# Interface mutations in a nanobody designed against precorrin-2 dehydrogenase

The target is precorrin-2 dehydrogenase from the Terrabacteria group.

Target sequence: MSYYPVMLDLRGRPVLFVGGGWETEAKVRGLLEAGARVTLLSPREHPGLEALALEGSLTWLRRGYRRGDLAGFALVFSHPPDRSLNAPVAEEARERGVWLNAVDDPARCDFILPAAHRQGDLVVAVSTGGAAPALGVRIRQRLAREYGPEYAEYLRLLRSFRPLVLRAYPHDFEARRAAWYRMVDSPALERVALGEVEAAREVLLRALRQQHPPHPPQPPQECPQGCPQEQEQSTLAAAPAPAAAAAAASEATP

Starting nanobody, numbered sequentially along the chain: QVQLQESGGGVVGPGGSLRLACAFSGRTDILHAVAWFRQTPGEERDFVAAIVLSSGFTSYGDFVEGRFTITRDNAKNTVNLQMNFLKPEDTADYYCAAVDGGDDALEFEYWGQGTQVTVSS

All structures and mutational effects described here come from computation, and none has been measured.

## CDR2 and CDR3 contacts

The first candidate combines V52I in CDR2 with D103R in CDR3. Val52 grazes target Trp22 and Glu25, while Asp103 rests against target Ala115 and forms a salt bridge with Arg140. The pair is predicted to diminish binding greatly relative to the starting design. No reliable pose emerges. Placing arginine opposite arginine plausibly turns attraction into repulsion, although V52I may also contribute.

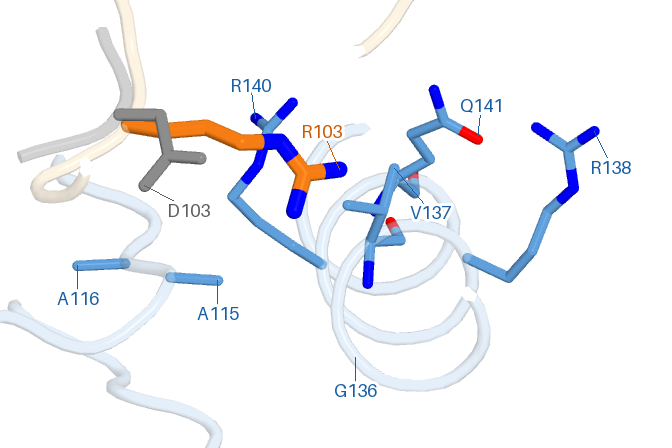
D103R overlaid on the earlier pose, with the old side chain gray, the new one orange and target residues, including Ala115 and Arg140, blue. These views use one predicted model apiece and draw its polar contacts as dashes; only those that persist from model to model count as bonds in the text.

S54D and S59I replace two CDR2 serines that lightly touch target Arg29 and Trp22, respectively. This candidate is predicted to bind much more weakly. It cannot be placed confidently on the target, so no contacts explain the loss.

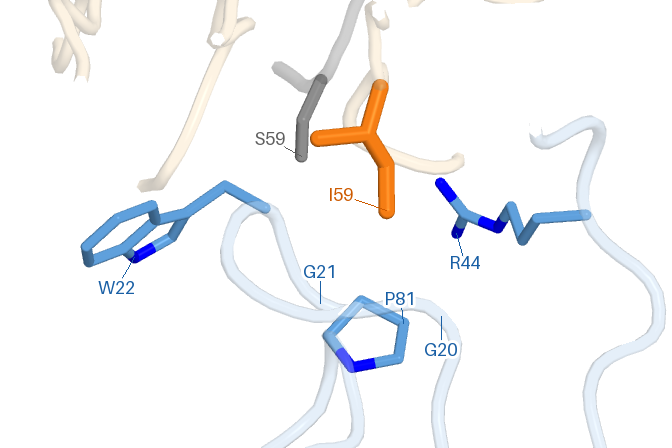
S59I beside target Gly21, Trp22 and Arg44.

S54R alone changes the serine near target Arg29. It is predicted to boost binding, and the candidate becomes the best design so far. Arg54 lies close to Arg29, a like-charge pairing that does not explain the gain. The benefit may be indirect, since binder Val52 now packs against target Trp22.

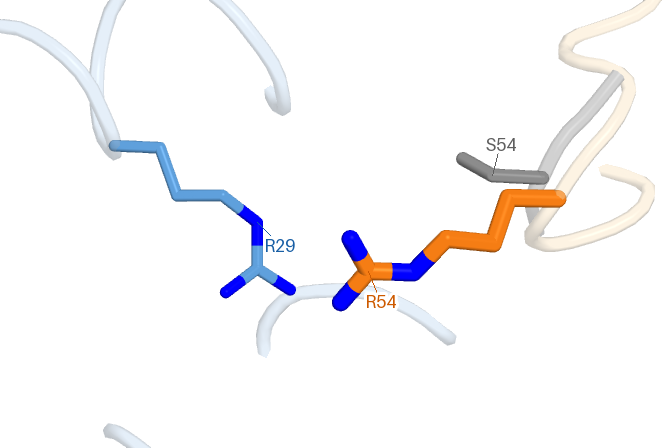
S54R beside target Arg29.

## CDR2 and the target loop from Arg44 to Pro47

With Arg54 retained, the next candidate adds F57Y and A105F. Phe57 lies against target Gly21, Trp22 and the loop from Arg44 to Pro47, while Ala105 in CDR3 skims target Lys27 and Leu113 to Ala115. Together the mutations are predicted to destabilize the complex severely. No dependable pose is found, and their effects cannot be separated here.

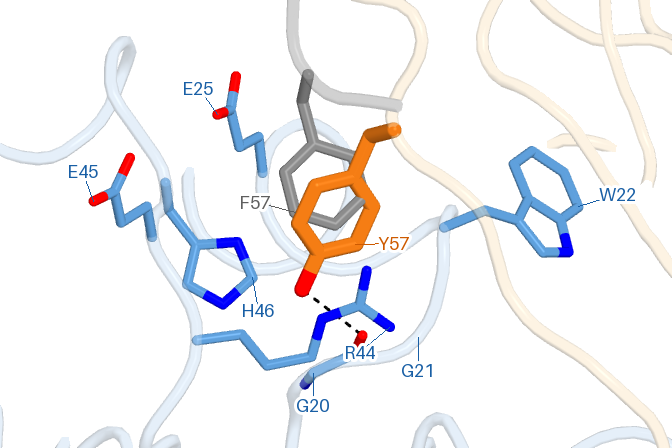
F57Y among target Gly21, Trp22, Arg44 and His46.

F57Y is then paired with D104E, which lengthens a CDR3 aspartate salt-bridged to target Arg118. The candidate is predicted to bind more weakly than the best design so far. Glu104 keeps the bridge, and Tyr57 hydrogen-bonds to target Arg44 and the Gly20 backbone. However, binder His32 and Val52 lose their packing against target Trp22, which may outweigh the new bonds.

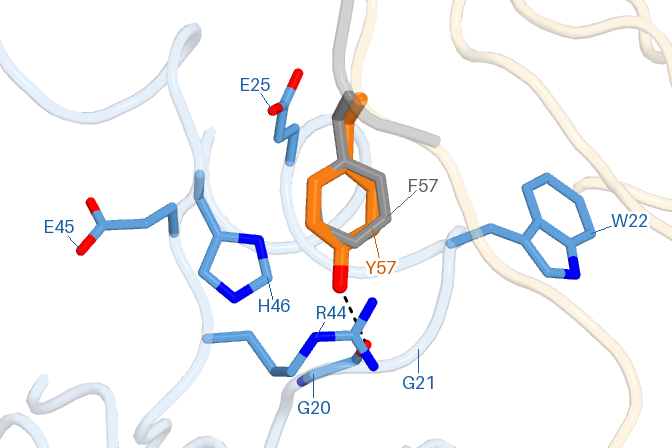
F57Y near target Gly20, Trp22 and Arg44.

On its own, F57Y adds just a hydroxyl to the ring lying against this target loop. It is predicted to diminish binding sharply. Tyr57 bonds to the target Gly20 backbone but no longer packs against Gly21 or Arg44, and binder His32 and Val52 again lose their hold on target Trp22. The hydroxyl seems to disturb a close fit, and the previous candidate's milder loss suggests that D104E partly compensates.

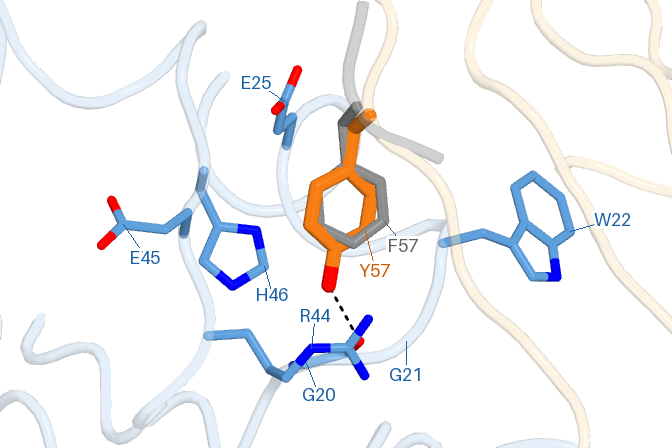
F57Y with target Gly20, Gly21, Trp22 and Glu45.

R54H and S59F replace the arginine near target Arg29 and the serine at the edge of target Trp22. The resulting nanobody is predicted to bind far more weakly, and its placement is uncertain. Both candidates with a bulky residue at binder position 59 fare badly, hinting at limited room, but both also alter position 54.

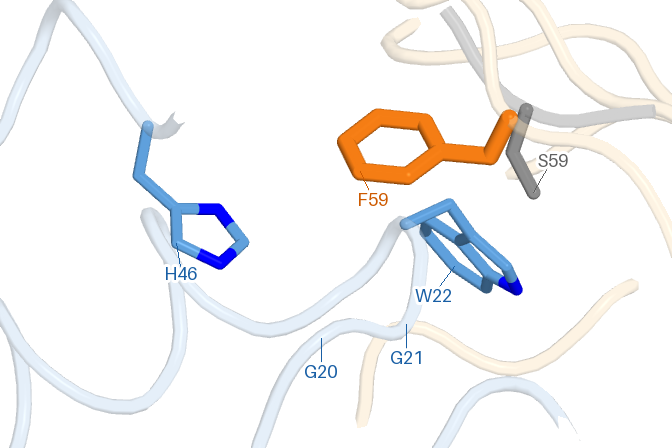
S59F beside target Gly20, Gly21, Trp22 and His46.

## Along CDR3

F108W enlarges an aromatic residue that leans on target Trp22. Predicted binding is essentially unchanged, and the mutation is not kept. Trp108 makes the same contact, so the larger ring apparently adds little.

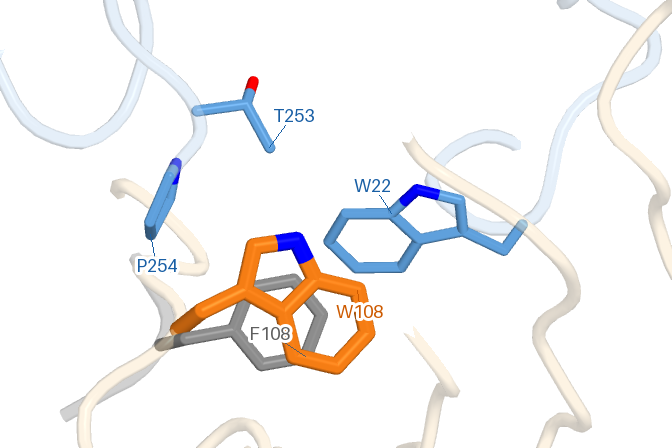
F108W with target Trp22, Thr253 and Pro254.

E109G removes a side chain that contacts target Val137 and forms a salt bridge with Arg140. The complex is predicted to be about as stable as before, and Glu109 stays. Gly109 only brushes target Val137 and Gln141, and binder His32 loses its packing against target Trp22. The bridge may be dispensable because binder Asp100 and Asp103 also pair with target Arg140.

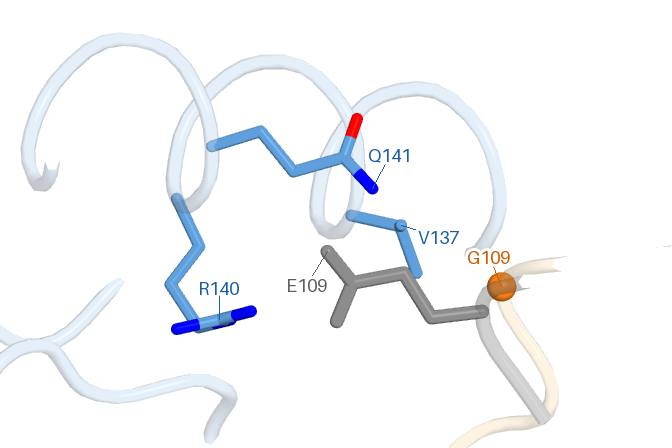
E109G near target Val137, Arg140 and Gln141.

The following candidate joins E109G to A105P, at the alanine that skims target Lys27 and Leu113 to Ala115. This combination is predicted to destabilize the complex greatly, and it yields no credible pose. Since E109G alone is neutral, proline is the likely cause, perhaps because it restricts the CDR3 backbone.

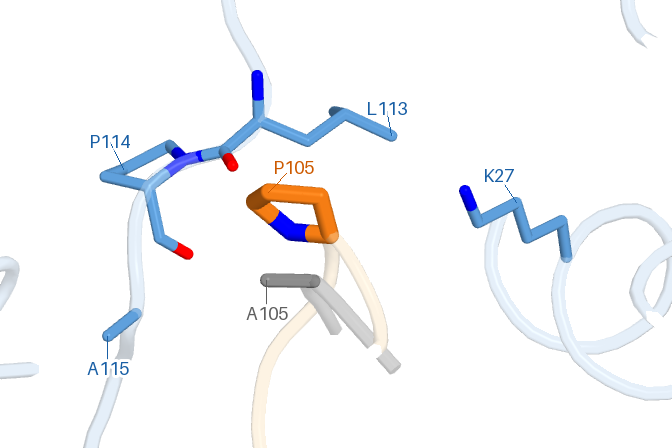
A105P overlaid on the earlier pose, near target Lys27, Leu113, Pro114 and Ala115.

D104E and A105F together replace that same alanine and the aspartate paired with target Arg118. The candidate is predicted to bind more tightly, and both mutations are carried forward. In a shifted pose, Glu104 keeps the salt bridge and makes a backbone-to-backbone hydrogen bond with target Ala116, while Phe105 covers target Leu113, Pro114 and Ala116. Binder Ser59 gains a hydrogen bond to the target Trp22 backbone, although binder Ser55 loses its bond to target Glu25. Burying more nonpolar surface plausibly helps, but neither mutation is tested alone.

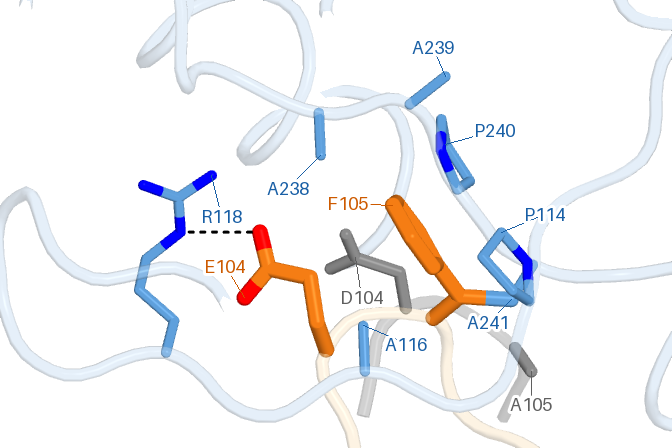
D104E and A105F beside target Pro114, Ala116 and Arg118.

## Around target Trp22

V52S puts a small polar residue in place of the valine nestled against target Trp22. Compared with the new best design so far, it is predicted to diminish binding drastically. No reliable pose remains, which suggests that nonpolar cover for the indole ring matters here.

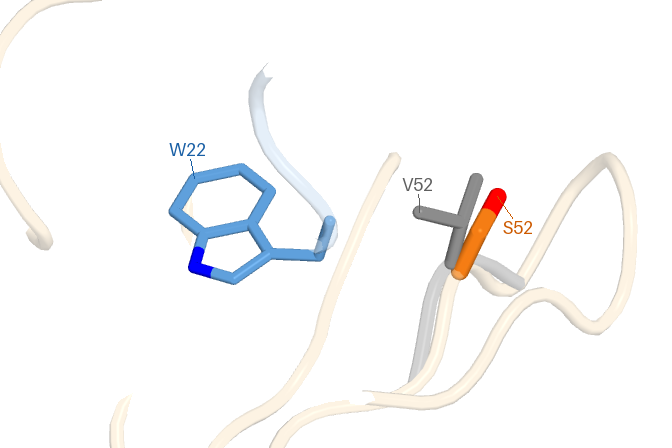
V52S overlaid on the earlier pose, beside target Trp22.

In CDR1, H32Y replaces a histidine that also rests on target Trp22. The mutation is predicted to stabilize the complex and is retained. Tyr32 packs against target Trp22 and Ala26 and hydrogen-bonds to the backbone of both, probably helped by its longer reach. The pose shifts again, restoring the bond from binder Ser55 to target Glu25 and breaking that from binder Ser59 to target Trp22.

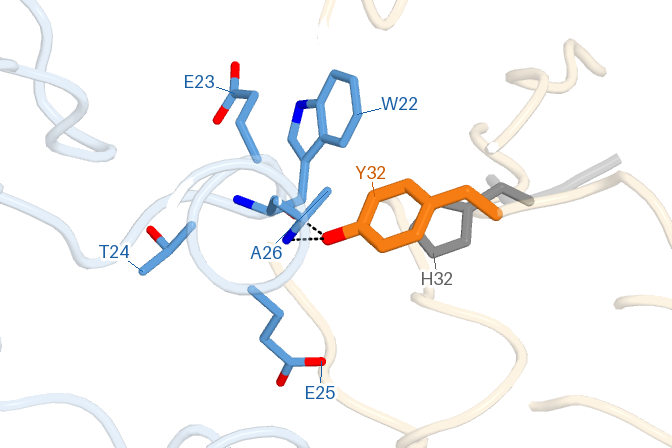
H32Y alongside target Trp22 to Ala26.

Y32N exchanges this tyrosine, with its packing and backbone bonds, for a short amide. The nanobody is predicted to bind much more weakly. Asn32 scarcely reaches target Trp22 and Ala26, and binder Asp103 and Glu104 also lose some packing. Hydrogen-bonding capacity seems insufficient without the ring's length and surface.

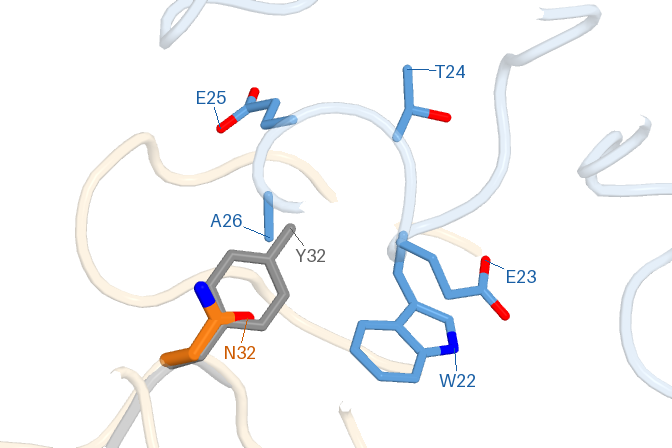
Y32N alongside target Trp22 to Ala26.

## The flanks of the interface

R54K and F105L alter an arginine that now lacks a steady target contact and a phenylalanine that now spans target Pro114, Ala115, Pro133 and Val137. Predicted binding stays about level, and neither mutation is adopted. Lys54 likewise has no steady partner, while Leu105 keeps only target Pro114 and Ala115. A smaller hydrophobic side chain therefore appears adequate at position 105.

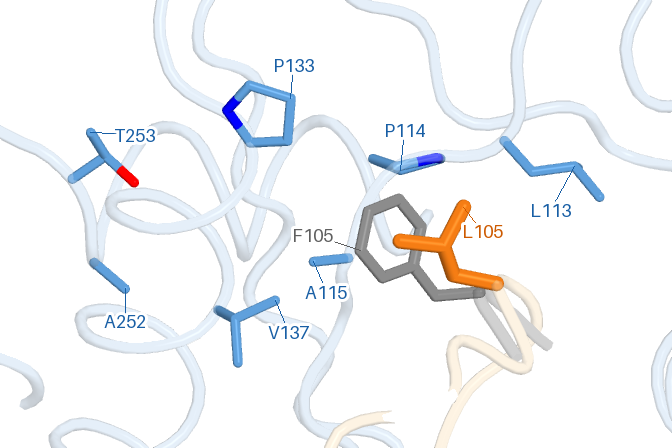
F105L among target Pro114, Ala115, Pro133 and Val137.

F57A removes the ring lying against target Gly21, Trp22 and Arg44 to Pro47. It is predicted to diminish binding, so Phe57 stays. Ala57 contacts only target Pro47, and binder Ala33 loses its packing against target Trp22. Taken with the tyrosine candidates, this suggests a site suited to an unsubstituted phenyl ring.

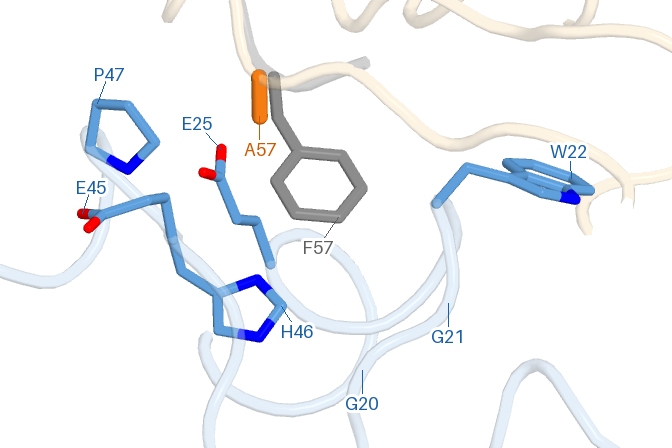
F57A near target Gly21, Trp22, His46 and Pro47.

## The whole interface

The best design overall carries H32Y, S54R, D104E and A105F. Its interface is modelled with confidence, and it is predicted to bind far more tightly than the starting nanobody.

Final sequence: QVQLQESGGGVVGPGGSLRLACAFSGRTDILYAVAWFRQTPGEERDFVAAIVLRSGFTSYGDFVEGRFTITRDNAKNTVNLQMNFLKPEDTADYYCAAVDGGDEFLEFEYWGQGTQVTVSS

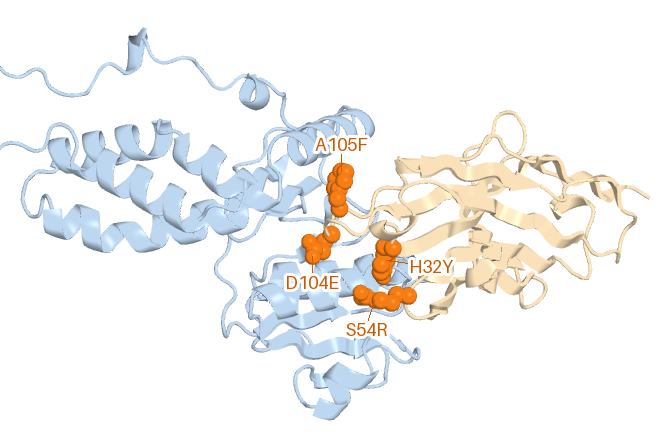
The final complex, with the target pale blue, the binder pale orange and the side chains that differ from the start as orange spheres.

The predictions favor a binder that surrounds target Trp22 with aromatic and nonpolar side chains, here Tyr32, Ala33, Phe47, Ala50, Phe57, Val99, Leu106 and Phe108. Among the residues tried, they prefer tyrosine at position 32, where it reaches the target backbone, phenylalanine at 57 and valine at 52. Arginine is preferred to serine at 54, for reasons the contacts leave unclear.

In CDR3, they favor Glu104 combined with a sizeable hydrophobic residue at 105, beside target Pro114. Binder Asp100 and Asp103 supply acidic partners for target Arg140, while position 108 tolerates tryptophan and 109 tolerates glycine.

The predictions argue against small polar residues at binder positions 32 and 52, and against tyrosine or alanine at 57. On evidence from paired mutations only, they also disfavor proline at 105, arginine at 103 and bulky residues at 59.